Designing an antibody Fv against a translation elongation factor-like protein

Target, the translation elongation factor-like protein of Candidatus Heimdallarchaeota archaeon (residues unprefixed): MLAEEKVGEVFKFFAEPSVAAINVSDEIKIGDEIQFLGATTCFKMKVKSMEIEGESVEKVTAGQKVGIKVPERVRPNDEVYRVTE

Starting Fv (heavy chain H:, light chain L:, each numbered sequentially): VH: QVQLVQSGAEVKKPGSSVKVSCKASGGSIRSFAVSWVRQAPGQGLEWMGWILAAFGRTNYAQKFQGRVIITADESSNTAYMELNSLKSEDTAVYYCAKNLNEKSDLGVTRTLPALDIWGQGTMVTVSS VL: DIVLTQTPLSLPVSLGDQASISCRSSQSLLDDNGYTNLHWYLQKPGQSPKLLIYKVSNRLSGVPDRFSGSGSGTDFTLKISRVEAEDLGVYFCSQGGSDLTITFGAGTKLELK

Folding the sequences together gives this model.
């Protein structure tokens, strides 16, 4: 059931590098497919890279703040889900 | 190829409800949004709402808010539209349709407000 | 609320004619990401609508190249370079927001003279 795998929530978008800053609520790993979903947002992507404070990481867990480059603008309070299909 | 097959025609009395089914094949309803659109005889198209079954999310057109309920049963790969408190002006053909998923070469998939696969339609007649 | 106005409401043609159908929006359809969600459908008699063109000018696979879409902002056009019998029916434009809501134009009936 994909609807119950919320992994985070966007708190800021950095427009120049096109990076979503995400409060992580469940594990995210390189290679995961994630869905951004909000009032004006509905797209999914594969996680190819992640950074914490400018340093590349391969995995993040609940309580961390992570940056993920996104193909278009996201907004604060957009939800992030892990998808398995 | 995704296909959408709808339940058969219905004749209803004013004040009653109708529930139309939309069974998908060739793809999972978890993978796309399903919209509902109606067309009164000789009239144009009217979008009623959508469901994103994988995320338990719905959005309804303001005109139908409070009367329409859109649901999905993932085990039967079927979406449903229920319209309550029927009136004669609700006489129409009701369609389910799949929202287009636009894919990029970089593995990004965006859901669009465009409907690329349609069911055959279900005629609902409301008469007293 | 965005209103789409299609003209003409009825377009009588002979086979082989060029046809041009207009869709005008009450507001600009250019969104904050630079996308324009203006789409065109054909509904043949007794059939469900069929998507032809999405985002102004992109033909779906299987749609003949005699169909082309153009426009920007508030003014959009669907052209058929040479009308064939299978092209007859009602054409609808639609627009949608990033919340996936959809509004349809009233339709243009393409019919034999």

All structures and binding effects described here were predicted; none were measured.

1. Predicted affinity after H:R57V and H:T109G stood far below that of the running best, the starting design. In CDR-H2, H:R57 had packed against target L37 and formed a salt bridge with E79. In CDR-H3, H:T109 had lain against K44, with a hydrogen bond between their backbones. The variant could not be placed reliably on the target, so loss of these contacts was only a plausible explanation.

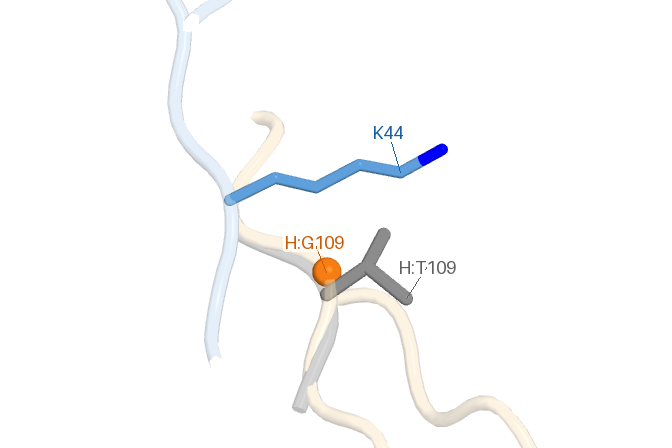
H:T109G beside target K44, with the old side chain gray, the new one orange and the target's residues blue. Throughout, dashed lines are the polar contacts of just the one model drawn; the text follows the consensus of the predictions, so the two can differ.

2. The binder bearing H:G56Q and H:R110L was predicted to underperform the running best. In CDR-H2, glutamine packed against target A3, which glycine had only grazed. In CDR-H3, however, leucine traded the salt bridge to E72 for faint contact with C42, F43 and E72. The lost charge pair probably outweighed the added packing, although neither replacement was tried alone.

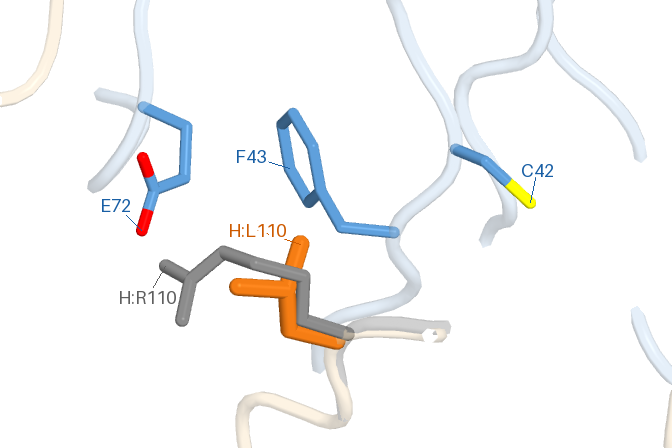
H:R110L with target C42, F43 and E72.

3. With H:A54D and L:Y35E applied, modelled binding was greatly reduced. H:A54 in CDR-H2 had brushed target L2 and A3, and L:Y35 in CDR-L1 had brushed E72. No dependable bound structure emerged. The new carboxylates may have been repelled by target E4 and E72.

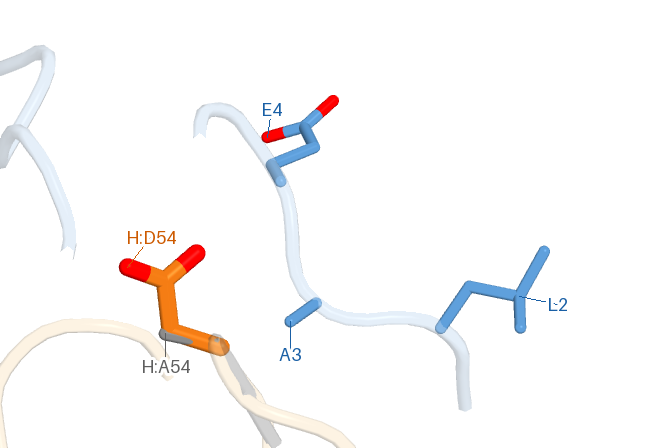
H:A54D with target L2, A3 and E4.

4. Much weaker binding was computed for H:F55T with H:T109M. The H:F55 ring in CDR-H2 had rested on target Q35, L37, Y81 and V83, while H:T109 had held K44. The new arrangement was uncertain. Threonine was probably too small to cover that largely hydrophobic patch, but methionine may also have contributed.

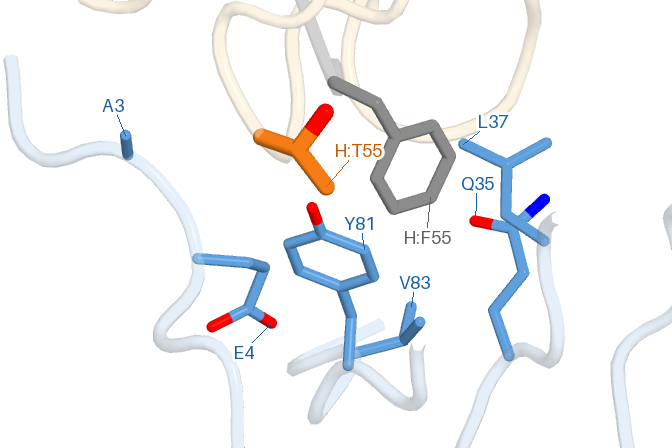
H:F55T with target Q35, L37, Y81 and V83.

5. The predicted outcome for H:L106D with L:D32E was a gain, and this variant became the running best. H:106 in CDR-H3 only skimmed target K48 before and after, while the CDR-L1 salt bridge from L:32 moved from R75 to R73. An added negative charge near K48 might have helped, but the contacts did not establish which replacement mattered.

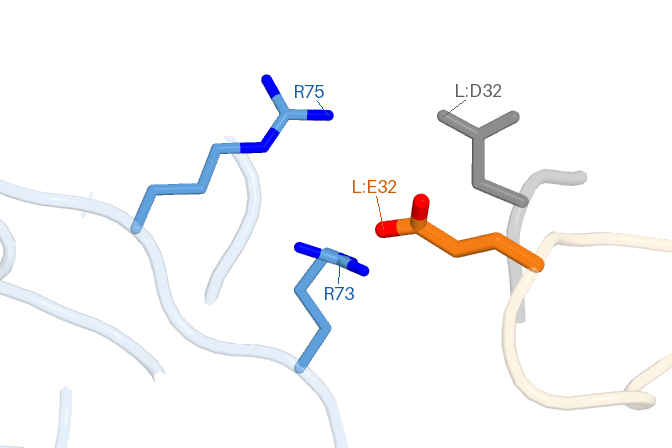
L:D32E with target R73 and R75.

6. With L:D99P, predicted binding improved, and the replacement was carried forward. In CDR-L3, proline settled against target A39, which aspartate had scarcely reached. Elsewhere, H:L52 gained packing with L37, and H:A54 gained a backbone hydrogen bond with E4. Proline's rigid, uncharged ring may have helped the whole Fv sit more closely.

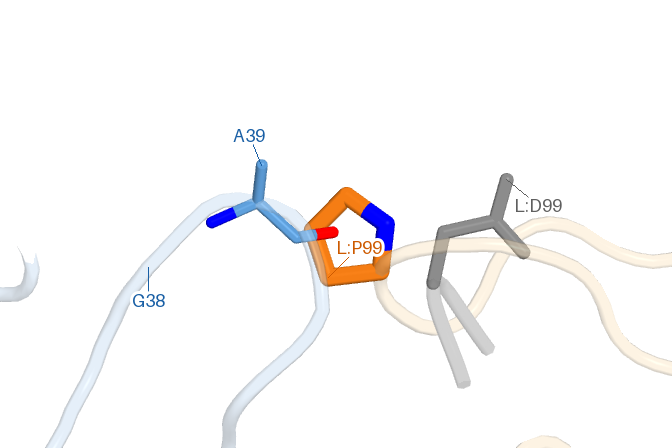
L:D99P with target G38 and A39.

7. Computed affinity after H:T109I and H:P113M stood above that of the running best, and both CDR-H3 replacements were kept. Isoleucine, beta-branched like threonine and suited to strand pairing, preserved the backbone bond and packing with target K44. H:113 made no lasting target contact in either form. H:W50 and H:L52 gained packing with C42, and L:L100 gained a backbone bond with A39, while packing by H:R57, L:S98 and L:P99 was lost. The benefit may therefore have been indirect, and neither replacement could be credited alone.

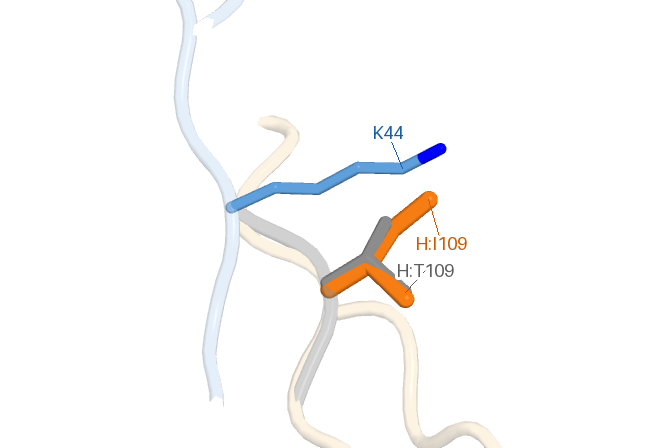
H:T109I with target K44.

8. The binder bearing H:R30G and L:L100P fell far short of the running best in predicted binding. Glycine in CDR-H1 gave up a salt bridge to target E4 and a hydrogen bond to the L2 backbone. In CDR-L3, leucine had bonded to the A39 backbone and packed along A39, T40 and T41; proline, which lacks an amide hydrogen, merely grazed A39. Several CDR-H2 contacts also vanished, and renewed packing by H:R57 and L:S98 apparently did not compensate.

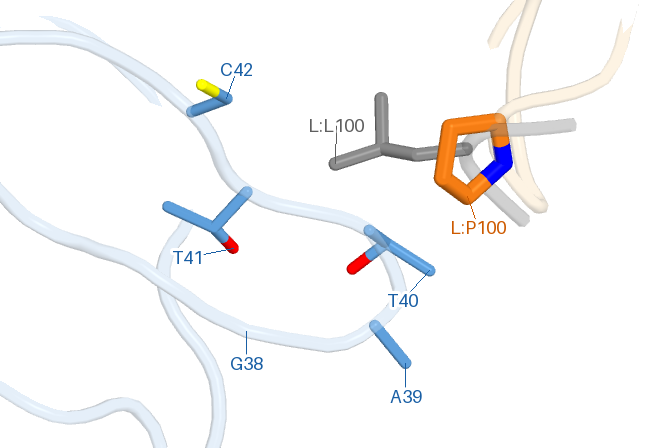
L:L100P with target residues G38 through C42.

9. With L:E32D and L:Y35D applied, predicted binding was roughly maintained, and the running best stood. The shorter L:D32 kept its packing against target R73 and its salt bridge to R75, but lost the bridge to R73. L:35 lost its marginal contact with E72. Neither lost interaction appeared essential.

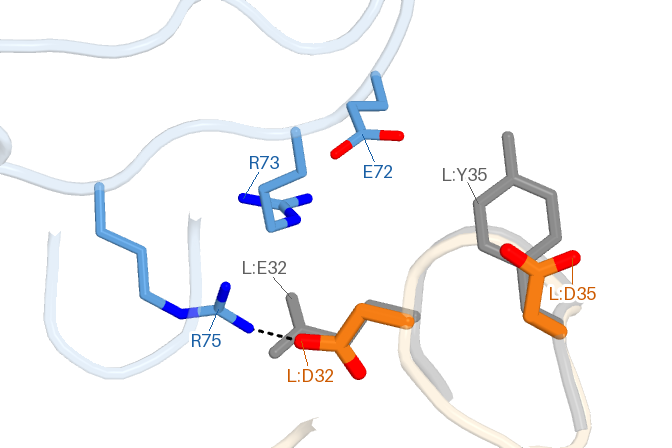
L:E32D and L:Y35D with target E72, R73 and R75.

10. Essentially unaltered binding was computed for H:R57Y with L:E32T, and neither was kept. Tyrosine exchanged the salt bridge to target E79 for packing against L37. Threonine lost the bridges to R73 and R75, and H:L52 lost its packing with C42. These charge pairs may have contributed little, or the tyrosine may have offset their loss.

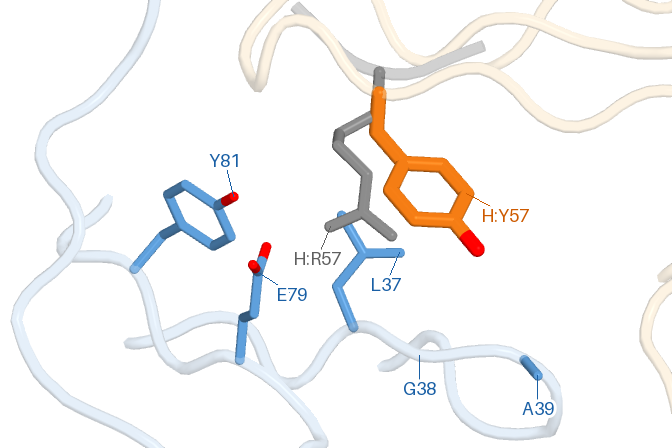
H:R57Y with target L37, E79 and Y81.

11. Against the running best, the predicted outcome for H:W50I with L:G97R was a large loss. Tryptophan in CDR-H2 had covered target C42, and glycine in CDR-L3 had lightly touched T40; neither new residue engaged the target steadily. H:L52 lost its packing and L:L100 its backbone bond, although H:R57 and L:P99 gained contacts. Removing the large ring, inserting a bulky cation, or both may have unsettled this region.

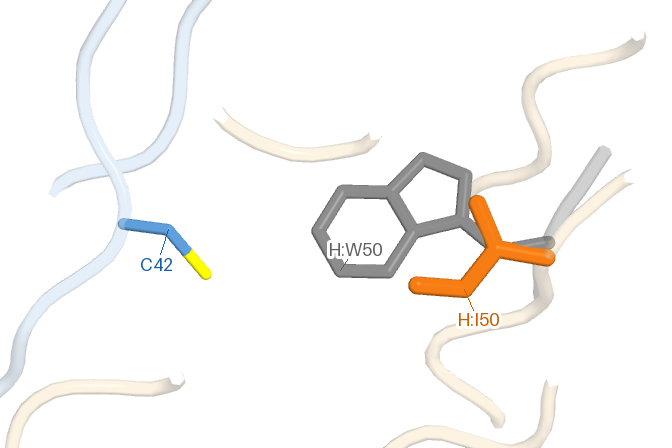
H:W50I with target C42.

12. With H:L52M and H:R57Q, modelled binding was largely unaffected, and the running best remained. Methionine preserved leucine's hydrophobic contacts with target L37 and C42. Glutamine lost the E79 salt bridge but lay against L37 and hydrogen-bonded to Y81, apparently an even exchange.

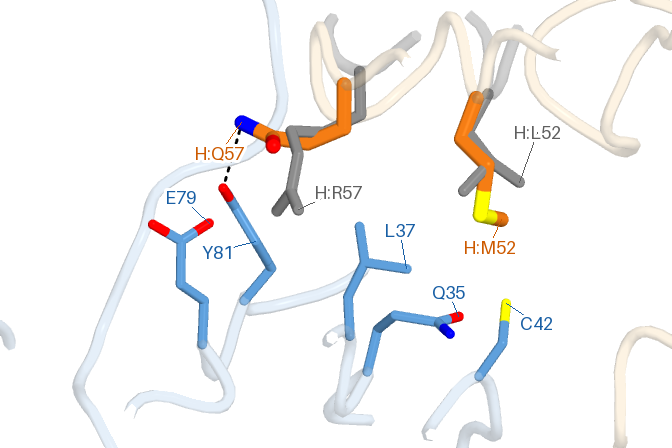
H:R57Q and H:L52M with target L37, C42, E79 and Y81.

13. Predicted affinity after H:R30M and H:G56S stood about level with that of the running best, which was retained. Methionine replaced arginine's polar links to target L2 and E4 with packing against M1. Serine, like glycine, hardly reached A3, and H:L52 lost its packing with L37. The arginine thus seemed replaceable.

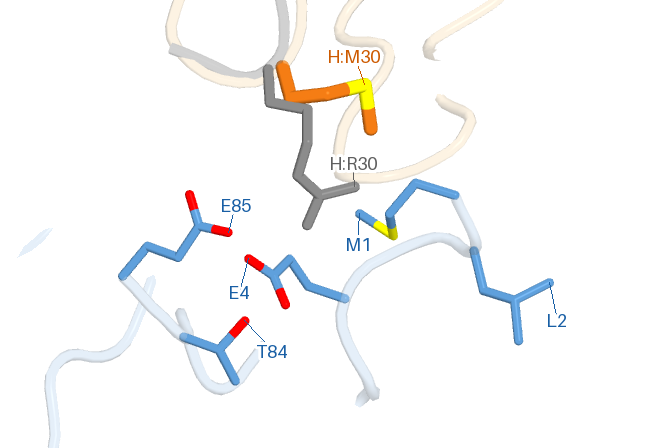
H:R30M with target M1, L2 and E4.

14. The binder bearing L:L100G was predicted to underperform the running best. Glycine lost the backbone bond to target A39 and the packing along A39, T40 and T41. Neighboring L:P99 picked up contacts with T40, T41 and C42 without making up the difference. Since glycine can form backbone bonds, this single replacement suggested that leucine's side chain also held its backbone in place.

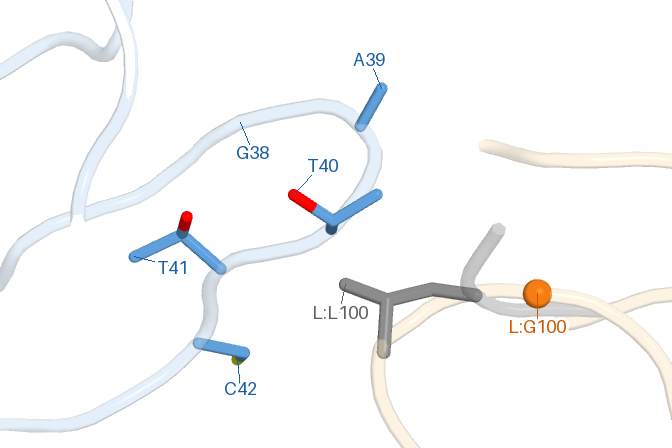
L:L100G with target residues G38 through C42.

15. With H:R30N and H:F55Y applied, binding was expected to stay about the same, and neither was adopted. Asparagine lost the links to target L2 and E4. Tyrosine retained packing with E4, Q35, L37 and Y81, lost V83 and added a hydrogen bond to Q35, while H:R57 regained L37. Either aromatic ring seemed adequate. The tolerance at H:30 also pointed toward L:L100P as the likelier cause of the loss in variant 8.

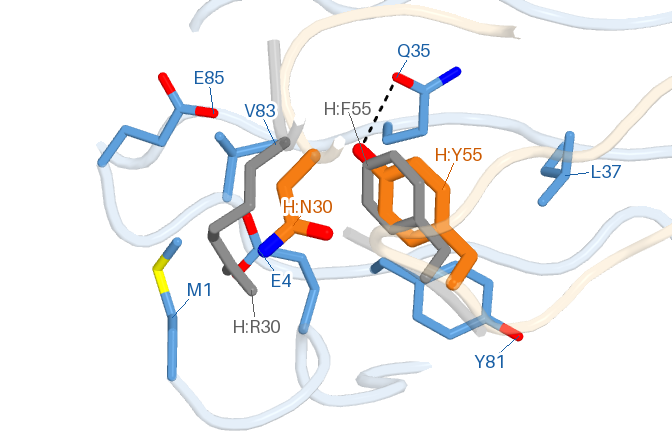
H:F55Y and H:R30N with target E4, Q35, L37, Y81 and V83.

16. Practically unchanged binding was computed for H:R57N, which was not kept. Asparagine traded the salt bridge to target E79 for packing against L37, and H:R110 gained contact with F43. The bridge again seemed dispensable, casting suspicion on H:T109G in variant 1, although valine at H:57 was never tried alone.

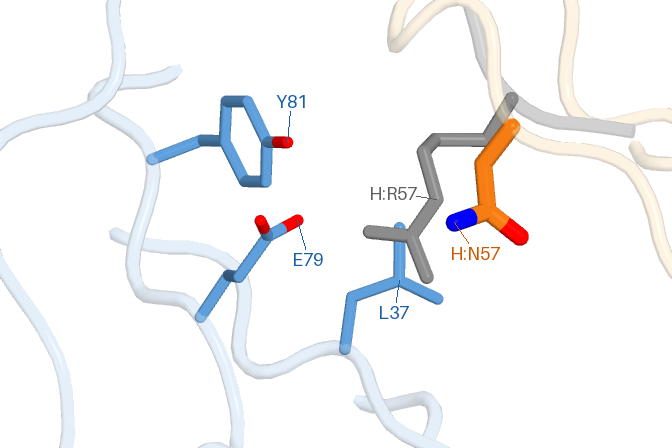
H:R57N with target L37, E79 and Y81.

The overall best was variant 7, carrying H:L106D, H:T109I, H:P113M, L:D32E and L:D99P. Its interface was modelled with confidence, and its predicted binding far exceeded that of the start.

Final sequence: VH: QVQLVQSGAEVKKPGSSVKVSCKASGGSIRSFAVSWVRQAPGQGLEWMGWILAAFGRTNYAQKFQGRVIITADESSNTAYMELNSLKSEDTAVYYCAKNLNEKSDDGVIRTLMALDIWGQGTMVTVSS VL: DIVLTQTPLSLPVSLGDQASISCRSSQSLLDENGYTNLHWYLQKPGQSPKLLIYKVSNRLSGVPDRFSGSGSGTDFTLKISRVEAEDLGVYFCSQGGSPLTITFGAGTKLELK

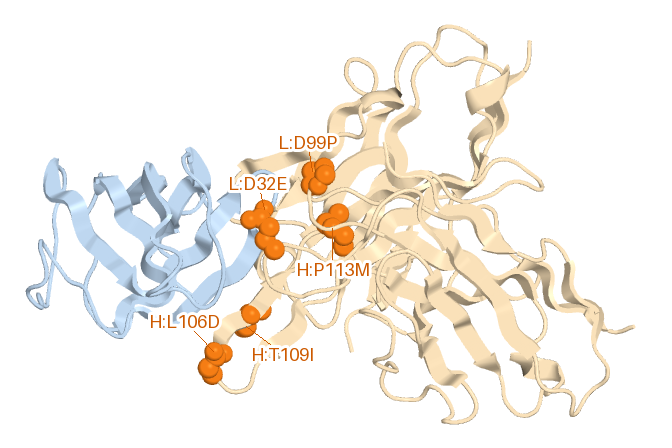
The final complex, with the target pale blue, the binder pale orange and side chains that differ from the start as orange spheres.

Against this target, the predictions favored hydrophobic packing supported by backbone hydrogen bonds: an aromatic ring at H:55 against Q35, L37 and Y81, leucine or methionine at H:52, probably tryptophan at H:50 over C42, and proline at L:99 followed by leucine at L:100 along A39 to T41. They also favored CDR-H3 backbone pairing through H:109 with K44 and H:T111 with C42, apparently with a beta-branched residue at H:109 and arginine at H:110 facing E72. The salt bridges from H:30, H:57 and L:32 could be given up at little predicted cost.

The clearest replacement to avoid was glycine at L:100. On evidence from paired replacements only, the predictions also disfavored proline there, smaller side chains at H:50 or H:55, glycine at H:109, leucine at H:110, arginine at L:97 and an acid at H:54 near target E4.